Side-chain swaps in a minibinder against a Lachnospiraceae CpXC protein

The site on this CpXC domain-containing protein from Lachnospiraceae posed a mixed chemical problem: a binder had to cover methionine, leucine and aromatic side chains while accommodating the polar and charged groups around them.

Target sequence: MSKHHIEKVTCPSCHHEGDFEVWDSINTVLNPEMKEKVLNQSIFLYTCPNCGETFRLNYPTLYHQMEDLVMIYLVPESEVEKTYEMFYGENALADYRTEKYLNRIVTSANQLIEKIKIFDAGKDGRIN

Starting minibinder, 64 residues: ELAKLLEKLAEAEDMDPEEQFKLFKKFNKIFVKELEKNGGKDPEILEKYEKFHLLMMKFIRKIQ

The binder met the site with its second and third helices. Each mutant was made from the incumbent, the best design so far, and compared with it. All structures and binding effects were computed, not measured, and may be mistaken.

1. A10E changed a first-helix residue with no lasting target contact, and Q64N shortened the terminal residue, which lay against target E79. Predicted affinity increased, and both swaps were carried forward. N64 still met E79 and E10 found no partner, while binder E50 shifted its packing from target S25 to N27. The contacts did not explain the gain.

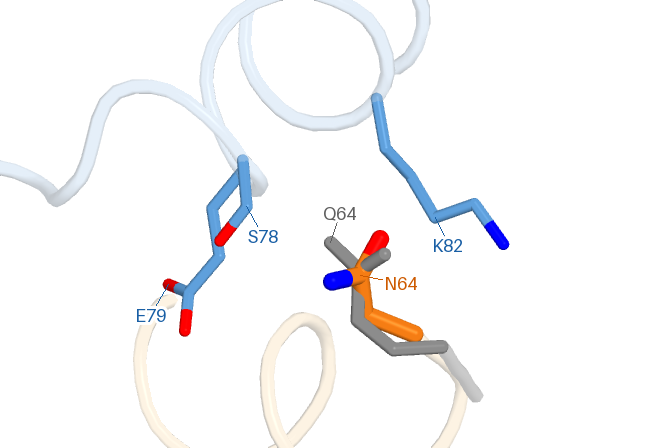
Q64N near target S78, E79 and K82, with the old side chain gray, the new one orange and target residues blue. These views use one predicted model apiece and draw its polar contacts as dashes; the text goes by what most predictions agree on, which may be fewer bonds.

2. V32T put a hydroxyl on a side chain that rested on target Y96, R97 and T98, and N64Q restored the longer amide beside target E79. Predicted affinity decreased, so the incumbent stayed. T32 hydrogen-bonded to the Y96 backbone but packed only on T98, and Q64 merely grazed E79. Binder E36 lost its hydrogen bond to T98. The new bond probably did not repay these losses.

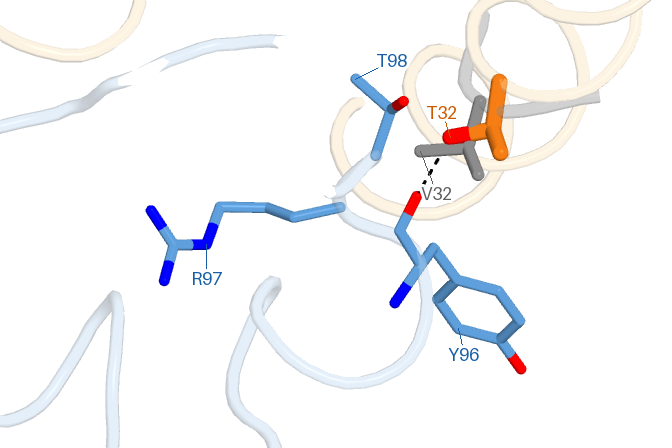
V32T beside target Y96, R97 and T98.

3. V32N placed an amide against the same target loop, and E47Q removed a charge next to target L30 and M66. By the model, this mutant was less likely to bind. Q47 kept both neighbors, but N32 only brushed the loop, and binder N28 and E36 each lost a hydrogen bond there. Asparagine may have been a poor substitute for valine's nonpolar surface, though E47Q was not tested alone.

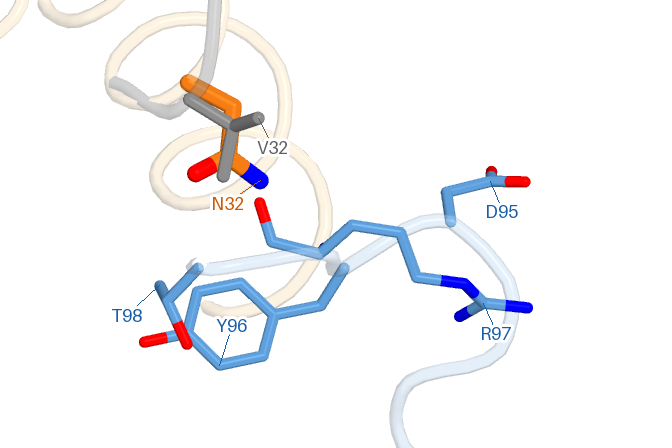
V32N with target D95, Y96, R97 and T98.

4. L35F enlarged a leucine touching target T98 and K100, while Y49I removed a ring lying on target M71 and Y101. The pair decreased predicted affinity. F35 moved onto Y101 and I49 onto target Y96, from which binder K29 and V32 came away. Isoleucine probably lacked the reach to fill the tyrosine's place, but either swap could have unsettled the loop contacts.

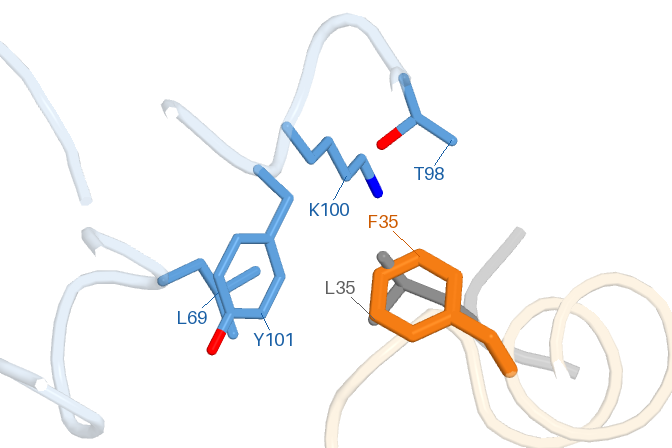
L35F among target L69, T98, K100 and Y101.

5. H53K replaced a histidine that sat among target L62, M71 and F87 and hydrogen-bonded to Y73. L54I reshaped its neighbor, which touched target K3, D24, S25 and L62. Predicted affinity decreased sharply. The model could not place the binder reliably, leaving no contacts to interpret. Burying a flexible, charged lysine in a largely nonpolar pocket was a plausible cause.

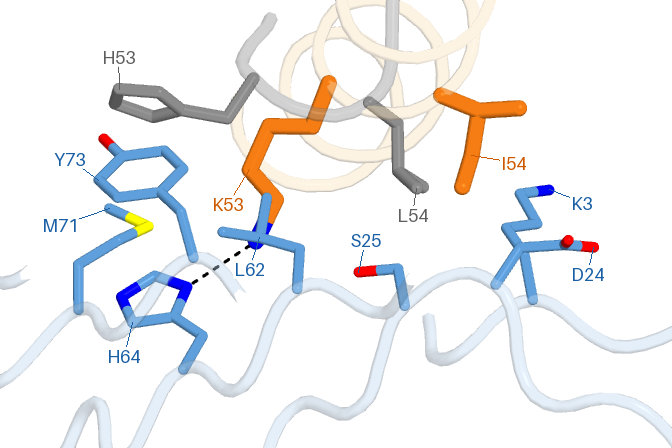
H53K and L54I with target residues including L62, M71 and Y73.

6. L46W enlarged a leucine nestled against target M66, L69 and Y101, and E50D shortened the glutamate hydrogen-bonded to target S25, N27 and H64. The model rated this mutant far less likely to bind and gave no dependable arrangement. Tryptophan may have crowded its patch, or aspartate may have fallen short of the polar partners.

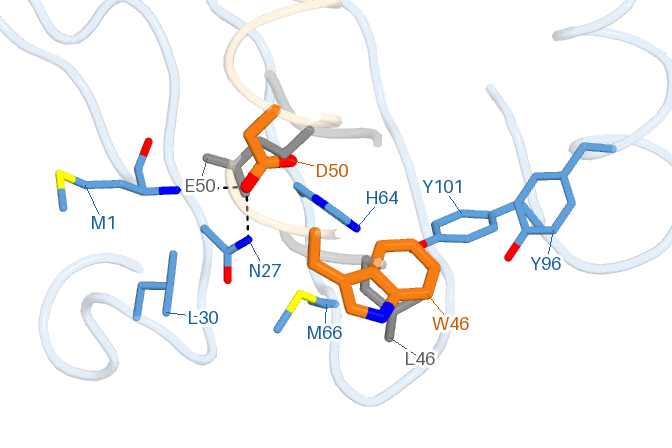
E50D and L46W with target residues including N27, H64, M66 and Y101.

7. F21Y added a hydroxyl to a ring on target M86 and L93, and I60V trimmed a side chain against target K82, T83 and M86. A large decrease in predicted affinity followed. Y21 hydrogen-bonded to the target N91 backbone and V60 kept the same neighbors, but binder E36 lost hold of target T98 and K100. Thinner packing at position 60 may have contributed, although the local contacts did not explain so large a drop.

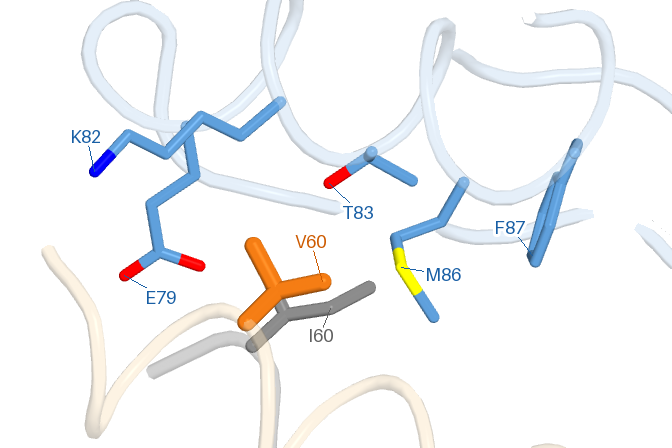
I60V facing target K82, T83 and M86.

8. M56I put a branched side chain in place of a methionine touching target L93, and K58M neutralized a lysine with no steady partner. Predicted affinity increased, making this mutant the incumbent. I56 lay against target M86 and F87, M58 grazed target K3, and binder E36 gained a salt bridge to target K100. Better nonpolar fit and less repulsion from K3 were both plausible reasons.

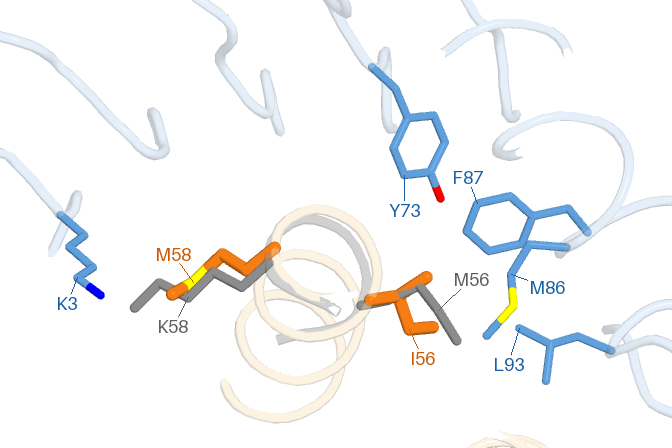
M56I and K58M with target K3, Y73, M86, F87 and L93.

9. E1N altered the first residue, which had no stable target contact, and L54V shortened a leucine beside target K3 and D24. By the model, the mutant was more likely to bind, and both swaps were kept. V54 settled on target L62, while binder E50 and M57 added packing on target S25 and T61, respectively. The smaller side chain may have seated the helix better, though E1N could also have helped.

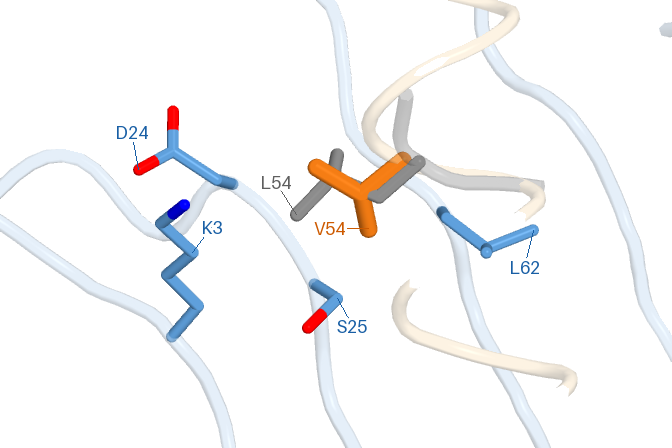
L54V near target K3, D24, S25 and L62.

10. L35F was paired with K51Q. The leucine now only skimmed target T98 and K100, and the lysine had no regular partner. Predicted affinity decreased. F35 packed against target L69, T98 and K100, and Q51 brushed target K3. However, binder V32 left T98, and binder E36 lost its hydrogen bond and salt bridge. The ring seemed to gain contact at its neighbors' expense.

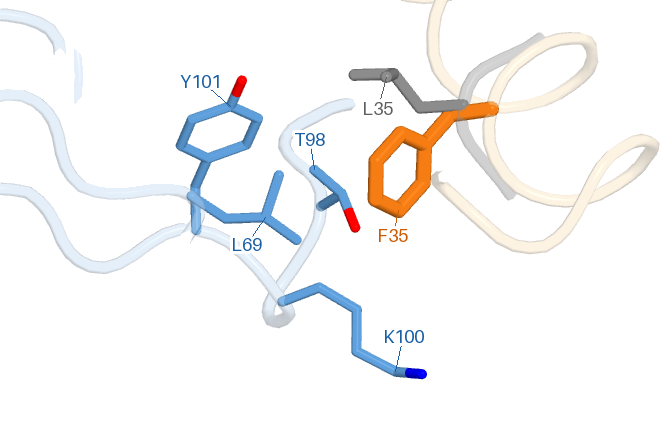
L35F beside target L69, T98, K100 and Y101.

11. F21Y modified the ring lying on target M86 and A92, and V32G removed the side chain resting on target Y96, R97 and T98. This mutant was less likely to bind, by the model. Y21 retained only M86, G32 hardly reached Y96, and binder N28 and E36 lost hydrogen bonds to the loop. Removing valine probably deprived those bonds of support.

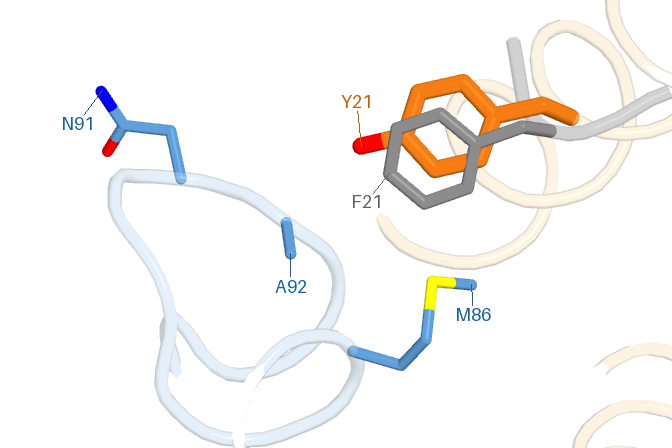
F21Y with target M86, N91 and A92.

12. V32G and L35F together removed the valine on target Y96, R97 and T98 and enlarged the leucine at the edge of T98 and K100. Predicted affinity decreased steeply. G32 held no lasting contact, F35 met target L69 and K100, and binder N28, K29 and E36 all lost interactions with the loop. Added bulk a helical turn away apparently could not replace the valine.

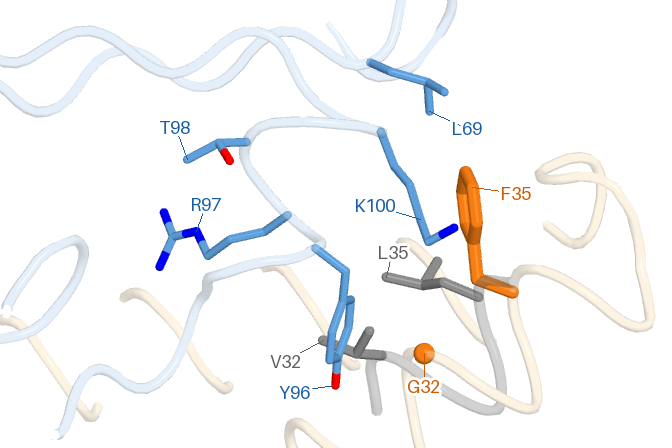
L35F and V32G with target L69, Y96, R97, T98 and K100.

13. E50Q neutralized the glutamate bonded to target S25, N27 and H64, and R61Q replaced an arginine that lay on target P60 and formed a salt bridge with E79. The model found binding far less likely. Q50 kept its hydrogen-bond partners and added the target M1 backbone, whereas Q61 scarcely reached P60 or E79. The lost salt bridge was a likely cost, though neutral Q50 may also have made weaker bonds.

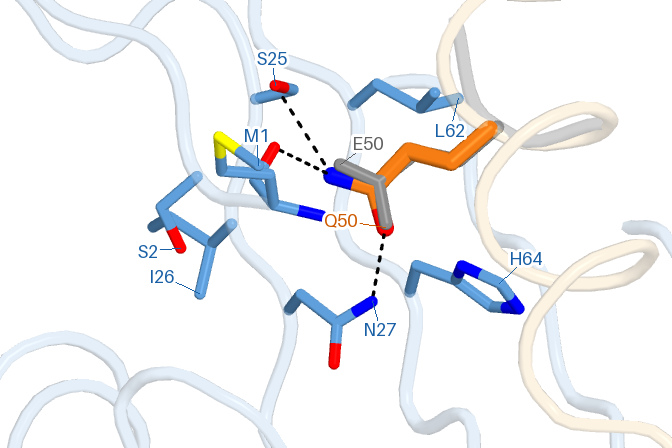
E50Q with target residues including M1, S25, N27 and H64.

14. V32G again removed the valine from target Y96, R97 and T98, this time alongside K37R, at a position with no steady contact. There was a large decrease in predicted affinity. Neither new residue engaged the target, and binder E36 lost its links to target T98 and K100. Since K37R was conservative, glycine was the likelier cause, through lost packing and perhaps a less stable helix.

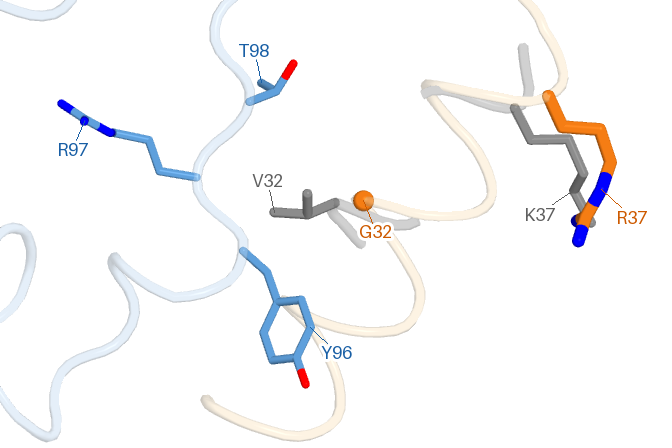
V32G and K37R with target Y96, R97 and T98.

15. L35F enlarged the leucine that lightly touched target T98 and K100, and N64Q lengthened the terminal residue on target E79 and K82. Predicted affinity decreased. Q64 kept only E79. F35 reached target L69, K100 and Y101, but binder V32 and E36 suffered the same losses as in mutant 10, again suggesting that the ring displaced the loop.

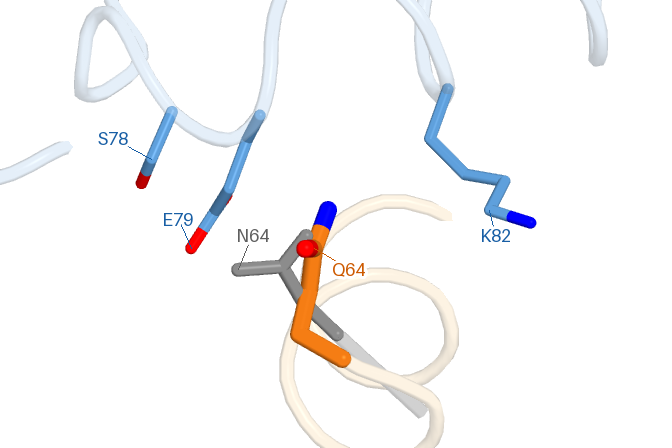
N64Q near target S78, E79 and K82.

16. I56W enlarged the isoleucine then resting on target F87 and L93, and F59V removed a ring from target M86. By the model, the mutant was much less likely to bind. W56 touched M86, F87 and L93, V59 lost contact, and binder N28 and E36 lost hydrogen bonds to the loop. The indole may have wedged the surfaces apart, while valine left M86 less covered.

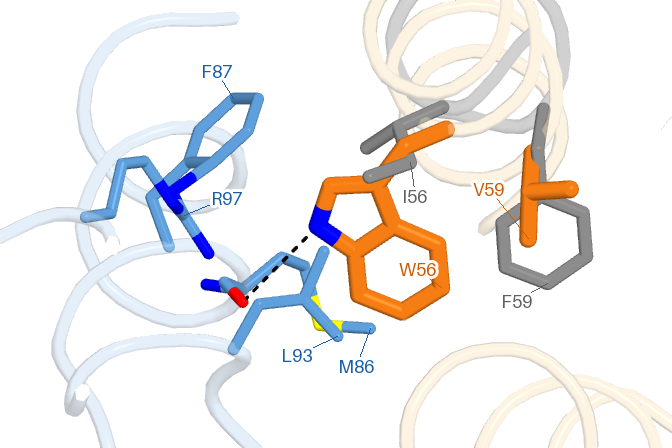
I56W and F59V with target M86, F87, L93 and R97.

17. E50L put a hydrocarbon in place of the carboxylate bonded to target S25, N27 and H64, and I63L changed a residue whose backbone hydrogen-bonded to target K82. Predicted affinity decreased greatly, and no trustworthy complex emerged. Leucine's side chain cannot hydrogen-bond, so stranding the polar partners of position 50 seemed a likelier cause than the mild swap at 63.

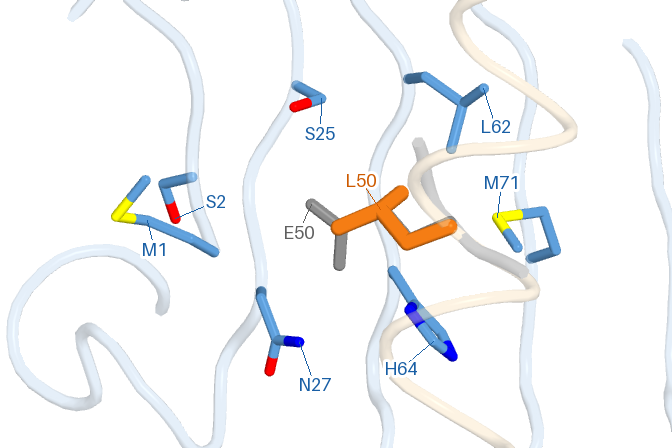
E50L with target residues including S25, N27 and H64.

18. E36K reversed the charge of the residue bonded to target T98 and K100, and Y49E put an acid in place of the ring on target M71 and Y101. The model judged this mutant far less likely to bind. The binder shifted on the target, with K36 just grazing T98 and E49 forming a salt bridge to target R97. Repulsion from K100 and lost aromatic packing probably outweighed the new ion pair.

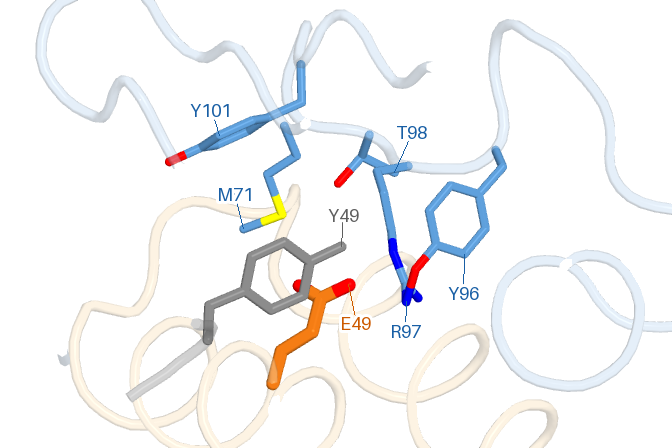
Y49E among target M71, Y96, R97, T98 and Y101.

The best design overall was mutant 9, which carried E1N, A10E, L54V, M56I, K58M and Q64N. Its predicted affinity was far higher than that of the start, and its interface was modelled with confidence.

Final sequence: NLAKLLEKLEEAEDMDPEEQFKLFKKFNKIFVKELEKNGGKDPEILEKYEKFHVLIMMFIRKIN

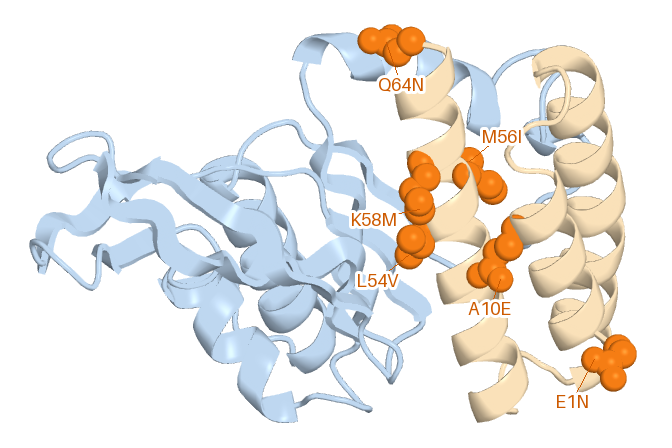
The final complex, with the target pale blue, the binder pale orange and side chains that differ from the start as orange spheres.

Because swaps came in pairs, the preferences at single positions remained inferences. On the binder's third helix, the predictions favored a largely nonpolar face of fitted side chains: L46 on target M66 and L69, aromatic Y49 on target M71 and Y101, and H53 hydrogen-bonded to target Y73. Compact V54 on target L62 continued this face, as did I56, F59 and I60 around target M86 and F87. Charges were favored where they had partners, with binder E50 at target S25, N27 and H64, and binder R61 at target E79. A neutral residue at binder position 58 and a short amide at 64 accompanied gains.

On the second helix, the predictions favored holding the target loop from L93 to K100 with a small nonpolar V32, a hydrogen-bonding N28 and an acidic E36. They disfavored mutants with glycine or polar residues at binder position 32, larger rings at 21, 35, 46 or 56, charges at 49 or 53, or replacements for E36, E50 or R61. A new hydrogen bond or extra packing generally did not raise predicted affinity when the existing hold on that loop was lost.